# Pairing with a charged, greasy strand edge: a minibinder design log

The target is an organic solvent tolerance-like N-terminal domain-containing protein from Poseidonibacter. The site is built mostly from strands, where greasy isoleucines and leucines sit among lysines, glutamates and tyrosines. A binder has to cover the greasy patches, match the scattered charges, and hydrogen-bond with the strand backbone, all at once. None of the structures or binding outcomes below was measured; all are computed.

Target sequence: MYKKIIFFLLLSFSILNSRTINLYDIKEYKITEEKIAYKITAESKNINLKKLKKFKFYNKEKVIAESSYYLNGNLSTKELEIDFNKGYFLEGNFIMYALIGRYKNIKFKAEKAIFTKKRLKLDKVFIISNHKKYRKIRYTFEINN

Starting binder, 63 residues: DDEEKEVLKAFKKIISKYKSFDPDESYRMIFAKAKENGTLPFILRGNLLIEARLDDDEEDEEE

The predicted pose of the binder on its target:
Amino acid sequence: MYKKIIFFLLLSFSILNSRTINLYDIKEYKITEEKIAYKITAESKNINLKKLKKFKFYNKEKVIAESSYYLNGNLSTKELEIDFNKGYFLEGNFIMYALIGRYKNIKFKAEKAIFTKKRLKLDKVFIISNHKKYRKIRYTFEINN
Amino acid sequence: DDEEKEVLKAFKKIISKYKSFDPDESYRMIFAKAKENGTLPFILRGNLLIEARLDDDEEDEEE
Repeated sequence: MYKKIIFFLLLSFSILNSRTINLYDIKEYKITEEKIAYKITAESKNINLKKLKKFKFYNKEKVIAESSYYLNGNLSTKELEIDFNKGYFLEGNFIMYALIGRYKNIKFKAEKAIFTKKRLKLDKVFIISNHKKYRKIRYTFEINN
Repeated sequence: DDEEKEVLKAFKKIISKYKSFDPDESYRMIFAKAKENGTLPFILRGNLLIEARLDDDEEDEEE
């Protein structure tokens, strides 16, 4: 009996320490050094915020963990543009699924992509460059801005 | 580009208004401030400036 009560209390505590924010028809700009590093548009963005308590013996401060989920969006930079079905921004990585994009004059379609700082890593990718078509299990673009 | 200029202008205006604001830290839901004031076209979280339609809380509106 008390095991069910403890489980219910733990579940309630978790709910109280997290919040969900839904944004619609988003235009999102990352600004670094007085310029736009990237732009994301999407039909929706779901933001989950979770308060993390510091363990006492580690003497860490409270931290707010954030994860974001994007639906049917676009990522653009100076030379990169990607239309994606699903996107996740987590811990400095932007992960995209079911995407079609272009880097400079190279077009591509991929099942998955990971955008990290200066790299775009693609899985199960179809590439069109200079009228030639390539299928690769993995491919990486080095992104220069 | 006119869009980039307007975005950067809005970003600088918001930062100057909130001197103690840390654009690189957890945003204590600047959404609440924007909703309360009704004056900002953008939502600011760190170095991330967001224009969006917010989640509607009118589900509690009277019938």

In the starting model, the binder's third strand (Leu49, Glu51, Arg53) paired backbone to backbone with target Tyr29, Lys27 and Tyr24. Its first helix lay over target Tyr29, Ile31 and Ile36. Each design below was compared with the parent, the best design so far.

## Tyrosine 27 to leucine, isoleucine 50 to valine

This design, with one loop edit and one edit on the third strand, was predicted to bind worse than the parent, which stayed in place. Tyr27 had packed on target Leu49 and Glu66 and hydrogen-bonded to Glu66, while Ile50 had covered target Leu23 and Glu28. The new model was too uncertain to read contacts from. Leucine cannot make tyrosine's hydrogen bond, which may have hurt, but the two edits were not separated.

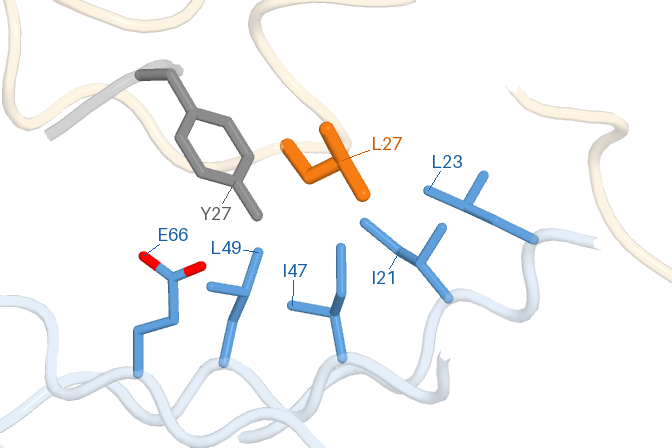
Tyrosine 27 to leucine, laid onto the parent's pose, with the old side chain gray, the new one orange, and target Ile21, Leu23, Ile47, Leu49 and Glu66 blue. These views use one predicted model apiece and draw its polar contacts as dashes; a bond that most other predictions lack is treated as absent in the text.

## Tyrosine 27 to asparagine

Here the same loop position changed alone, and the design was predicted to bind better than the parent, so it became the new parent. Asn27 held no lasting contact with the target, and tyrosine's contacts with target Leu49 and Glu66 were gone. In exchange, the binder's Arg45 packed on Glu66, Ile50 reached target Ile26, and Glu58 reached target Ile21. A smaller, polar side chain may have left Arg45 freer to approach Glu66.

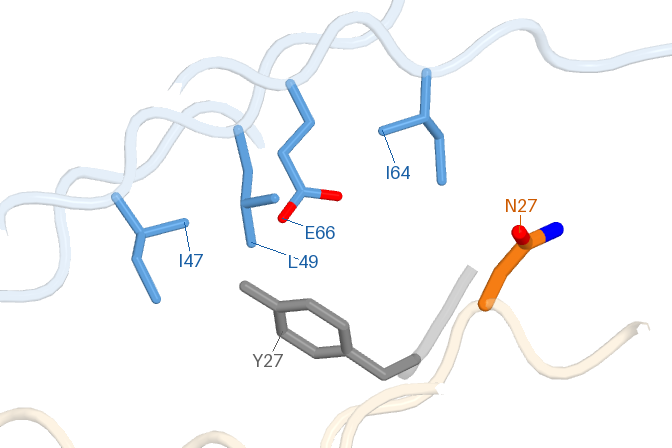
Tyrosine 27 to asparagine, near target Ile47, Leu49, Ile64 and Glu66.

## Isoleucine 50 to leucine, leucine 54 to aspartate, glutamate 61 to asparagine

Together these edits were expected to hurt badly, and the parent was kept. Ile50 had packed on target Leu23, Ile26 and Glu28, Leu54 had lightly brushed Asn22 and Leu23, and Glu61, on the second helix, had formed a salt bridge with target Arg19. The binder settled in a different pose, and all three contacts vanished. Asparagine has no charge to offer Arg19, which is one plausible loss, though no single edit can be blamed.

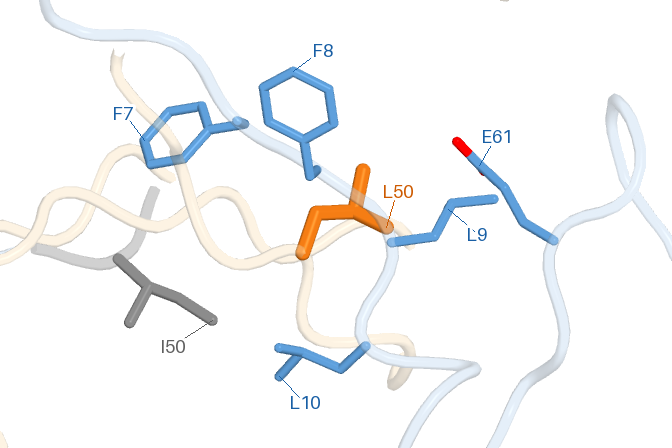
Isoleucine 50 to leucine, with the old binder laid onto the new pose, near target Phe7, Phe8, Leu9, Leu10 and Glu61.

## Isoleucine 43 to serine, glutamate 51 to lysine, arginine 53 to glutamate

This set of strand edits was far inferior to the parent by the score and was not carried forward. Ile43 had packed on target Leu23. Glu51 had paired through its backbone with Lys27, and Arg53 had done so with Tyr24 while its side chain formed a salt bridge with Asp25. No trustworthy pose emerged. Glutamate at 53 would set negative charge against negative Asp25, a likely contributor, but the edits came together.

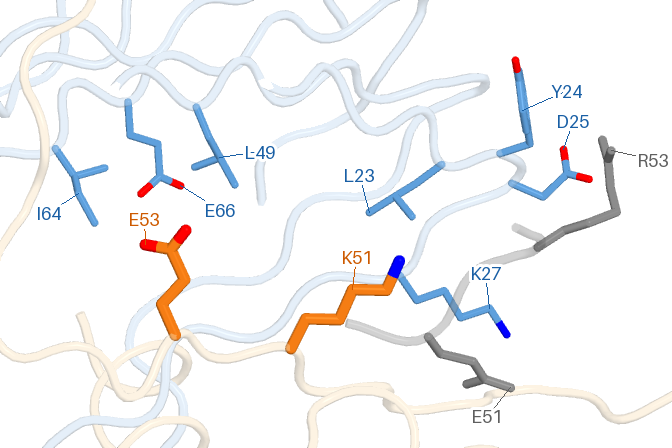
Arginine 53 to glutamate and glutamate 51 to lysine, laid onto the parent's pose, near target Leu23, Tyr24, Asp25, Lys27, Leu49, Ile64 and Glu66.

## Methionine 29 to glutamate

Putting a charge at this loop position was predicted to make binding much worse, so the parent stood. Met29 had packed on target Ile21; the edited design gave no pose firm enough to interpret. The likely reason is that a charged side chain is a poor partner for a greasy isoleucine.

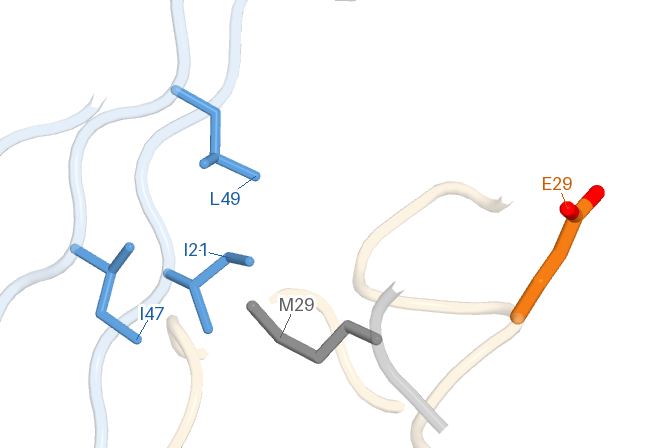
Methionine 29 to glutamate, laid onto the parent's pose, near target Ile21, Ile47 and Leu49.

## Arginine 53 to leucine

With this single edit on the third strand, the design was predicted to bind far worse, and the parent remained. Arg53 had packed on target Tyr24, paired with its backbone, and formed a salt bridge with Asp25. Leucine could in principle keep the backbone pairing but not the salt bridge, so the missing positive charge probably mattered. The model itself was too unsure to show what replaced those contacts.

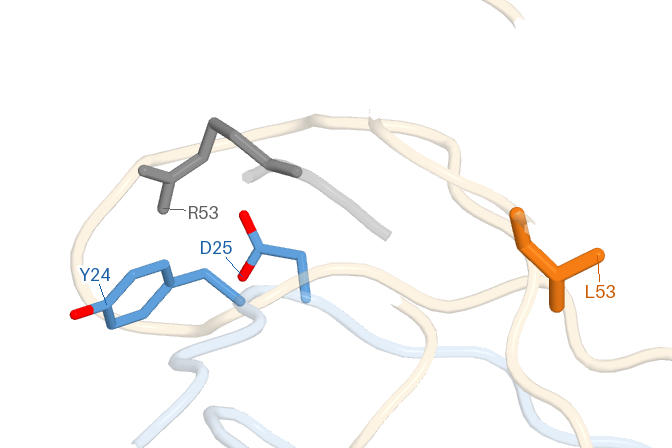
Arginine 53 to leucine, laid onto the parent's pose, near target Tyr24 and Asp25.

## Leucine 49 to phenylalanine

Swapping one greasy side chain for a larger one was expected to hurt a great deal, and the parent was retained. Leu49, on the third strand, had packed on target Ile31 while its backbone paired with Tyr29. No reliable contacts could be read afterwards. The aromatic ring may simply have been too bulky for this spot.

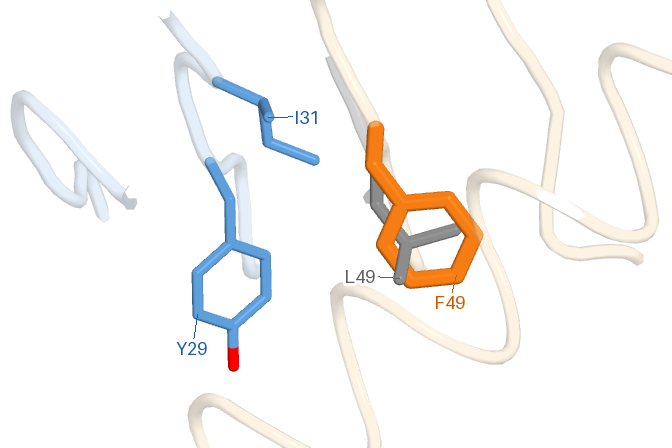
Leucine 49 to phenylalanine, near target Tyr29 and Ile31.

## Glutamate 3 to leucine

This first-helix edit was inferior by the score, and the parent did not change. Glu3 had hydrogen-bonded to and packed on target Tyr29, and had formed a salt bridge with Lys39. Leu3 only grazed Tyr29. Contacts from the binder's Ile50 to target Ile26, and from Glu58 to Ile21 and the backbone of Asn22, also disappeared. Losing the negative charge opposite Lys39 is the simplest explanation.

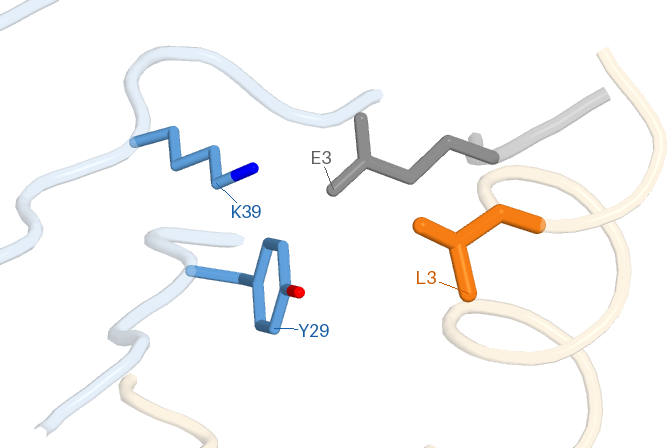
Glutamate 3 to leucine, near target Tyr29 and Lys39.

## Aspartate 55 to glutamate

Lengthening this loop side chain by one carbon was predicted to weaken binding, and the parent was kept. Yet the local contacts grew: Asp55 had only brushed target Asn22 and Tyr24, whereas Glu55 packed on both and hydrogen-bonded with Asn22 through backbone and side chain. Elsewhere, Met29 and Glu58 let go of target Ile21, and Ile50 let go of Ile26. Those losses may have outweighed the local gain.

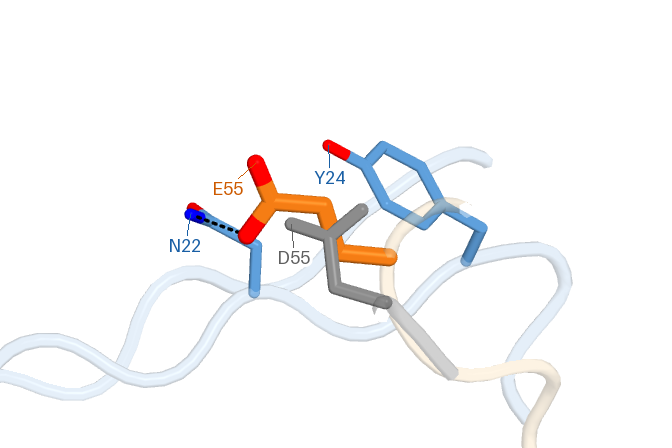
Aspartate 55 to glutamate, near target Asn22 and Tyr24.

## Phenylalanine 21 to tyrosine, glutamate 61 to lysine

This pair, one edit in a loop and one on the second helix, was predicted to bind better and became the new parent. The contacts do not explain why. Residue 21 had no lasting contact with the target before or after. Glu61 gave up its salt bridge with target Arg19, Lys61 found no steady partner, and Glu58 lost its contacts with Ile21 and the backbone of Asn22. Neither edit can be credited alone.

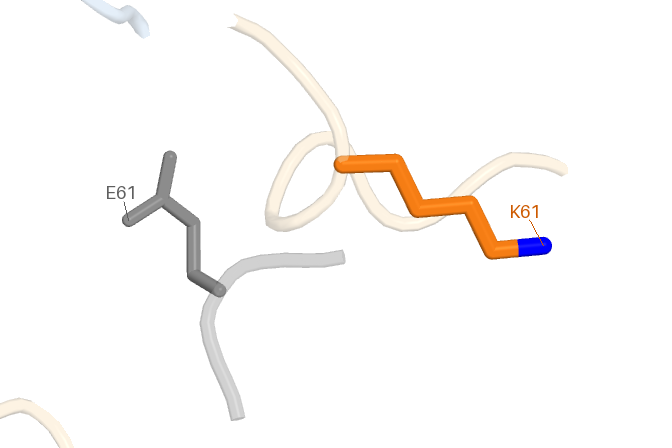
Glutamate 61 to lysine, with the old binder laid onto the new pose and no target residue close enough to be drawn.

## Phenylalanine 31 to leucine, alanine 34 to lysine, glutamate 62 to leucine

As a set, these edits were expected to help, and the design replaced the parent. None of the three positions had held a steady target contact; afterwards only Leu62 came near one, lightly touching Ile21. The gains lay elsewhere: the binder's Lys12 formed a salt bridge with target Glu34, Asn27 hydrogen-bonded to the backbone of Val63, and Lys61 to the backbone of Thr20. How the edits led to these gains is unclear, and their effects were not separated.

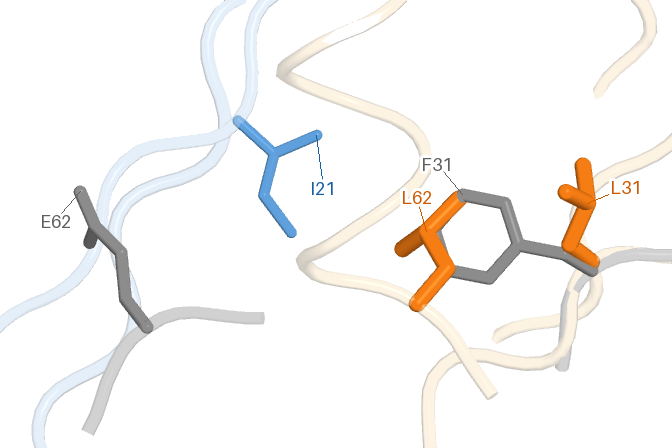
Glutamate 62 to leucine and phenylalanine 31 to leucine, with the old binder laid onto the new pose, near target Ile21.

## Asparagine 47 to tryptophan

Placing a large aromatic in this loop was predicted to bind far worse, so the parent held. Asn47 had packed on and hydrogen-bonded to target Lys30, and had bonded to the backbone of Ile31 through both its own backbone and its side chain. The binder moved to another pose, and Trp47 had no steady contact. A bulky, mostly greasy ring is probably a poor stand-in for a compact amide here.

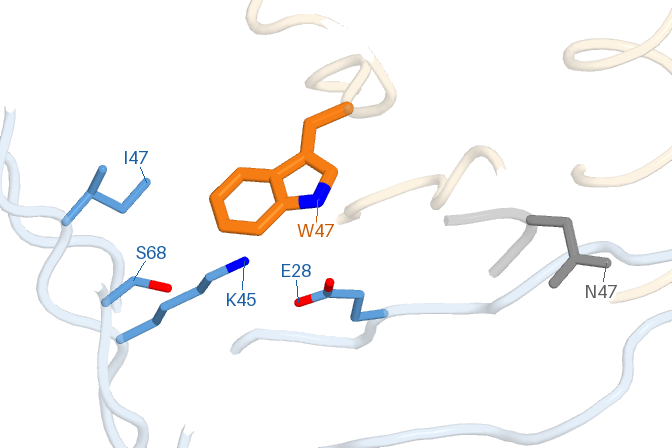
Asparagine 47 to tryptophan, with the old binder laid onto the new pose, near target Glu28, Lys45, Ile47 and Ser68.

## Glutamate 4 to arginine, leucine 49 to methionine, glutamate 51 to leucine

The combination was far inferior by the score, and the parent was unchanged. Glu4, on the first helix, had packed on target Ile36 and hydrogen-bonded to its backbone; Leu49 and Glu51 had paired through their backbones with Tyr29 and Lys27. No dependable pose was found. Removing two negative charges from a binder facing several lysines may have hurt, but the edits cannot be told apart.

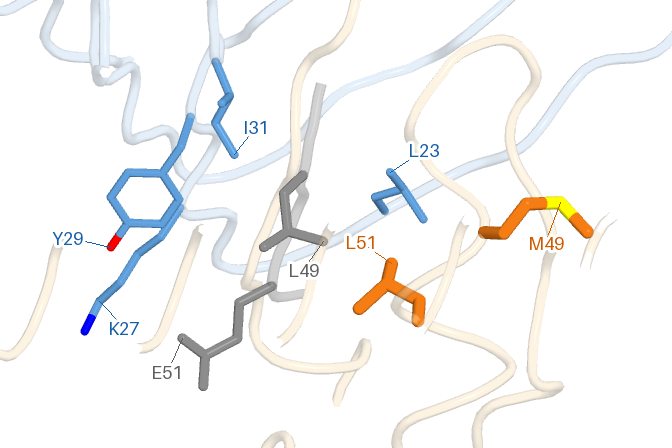
Leucine 49 to methionine and glutamate 51 to leucine, laid onto the parent's pose, near target Leu23, Lys27, Tyr29 and Ile31.

## Methionine 29 to valine

Though it kept the loop position greasy, this edit was expected to hurt, and the parent stayed. Met29 had by now packed on target Ile21, Ile47 and Leu49, and Val29 held none of them. Leu62 did move onto Ile21, but Glu3 no longer packed on Tyr29, nor Ile50 on Ile26. Valine is probably too short to fill methionine's place.

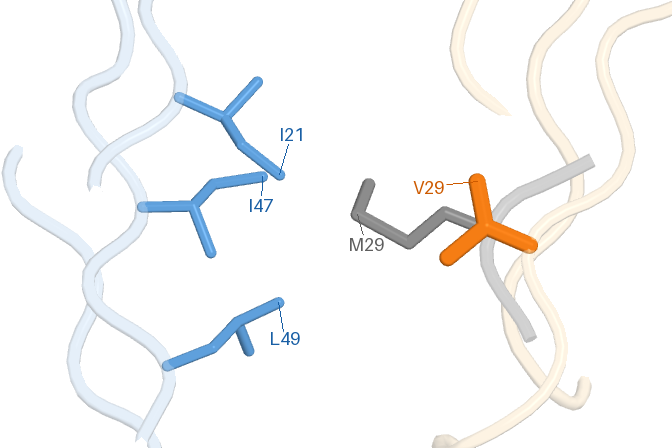
Methionine 29 to valine, near target Ile21, Ile47 and Leu49.

## Isoleucine 43 to threonine

This second-strand edit was predicted to bind much worse, and it was not kept. Ile43 had only skimmed target Leu23, and Thr43 did not touch it. Phe42 gained target Tyr29 and Asp55 gained Tyr24, but Glu4, Lys12 and Asn27 lost their bonds to Ile36, Glu34 and Val63. Threonine's polarity may suit the spot poorly, though so light a contact does not account for so large a drop.

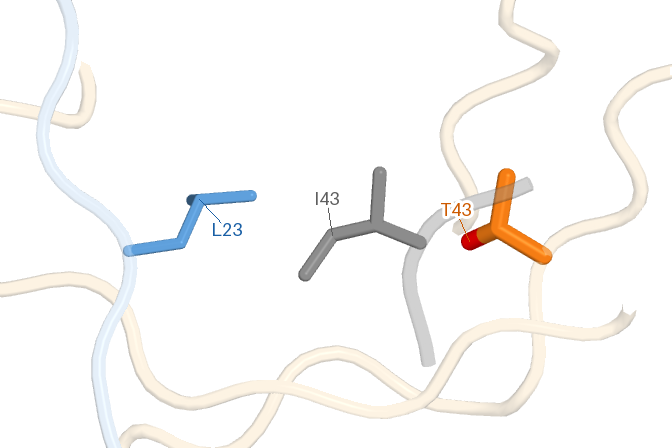
Isoleucine 43 to threonine, near target Leu23.

## Glutamate 58 to aspartate

Shortening this second-helix side chain while keeping its charge was predicted to improve binding, and the design became the parent. Glu58 had packed on target Ile21 and Asn22 and hydrogen-bonded to both the side chain and backbone of Asn22. Asp58 kept only Ile21 and the backbone bond. Fewer contacts do not explain a better result.

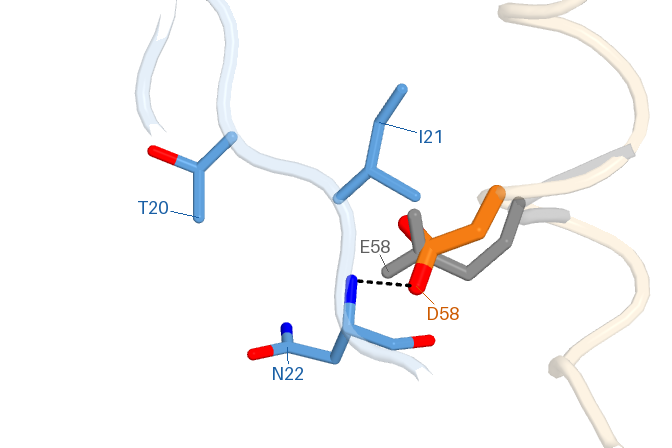
Glutamate 58 to aspartate, near target Thr20, Ile21 and Asn22.

## The best design

The last parent was the best overall, and was predicted to bind far better than the starting design. It kept the strand pairing and the first-helix contacts, and its model showed Met29 on target Ile21 and Ile47, Asp58 on Ile21 and the backbone of Asn22, and Lys61 on Arg19, Ile21 and the backbone of Thr20.

Final binder: DDEEKEVLKAFKKIISKYKSYDPDESNRMILAKKKENGTLPFILRGNLLIEARLDDDDEDKLE

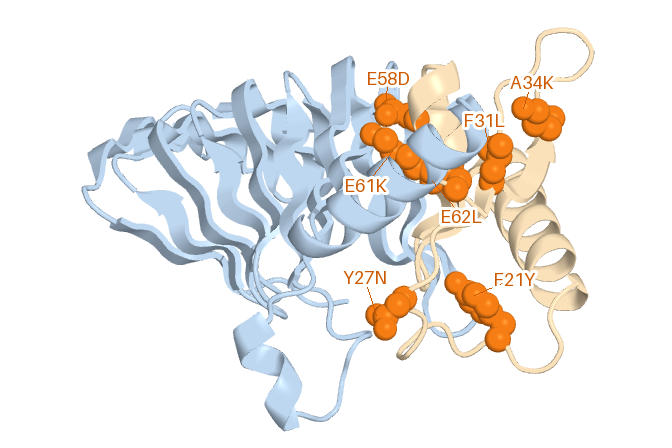
The whole final complex, with the target pale blue, the binder pale orange, and the side chains that differ from the starting design shown as orange spheres.

## What this target wants from a binder

The predictions favor a third strand that pairs with target Tyr24, Lys27 and Tyr29. Within it, position 53 favors arginine, whose positive charge meets Asp25; leucine alone was much worse, and glutamate failed as part of a set. Position 49 favors leucine over phenylalanine, and probably over methionine. Glu51 is best left alone, although it was only changed alongside other residues.

Around that strand, the predictions favor a long, greasy methionine at 29, isoleucine at 43 and a compact asparagine at 47. On the first helix, glutamate at 3 suits Tyr29 and Lys39, and glutamate at 4 is probably worth keeping. Asparagine at 27 and aspartate at 58 each helped alone, while aspartate at 55 was better than glutamate despite making fewer contacts. Lysine at 61 arrived within a helpful pair, so its own share is unknown.

What the predictions disfavor is charge against Ile21, lost charge opposite Asp25 or Lys39, and bulky aromatics at 47 or 49. They also warn against counting contacts: some edits that gained them locally lost overall, and some that shed them came out ahead.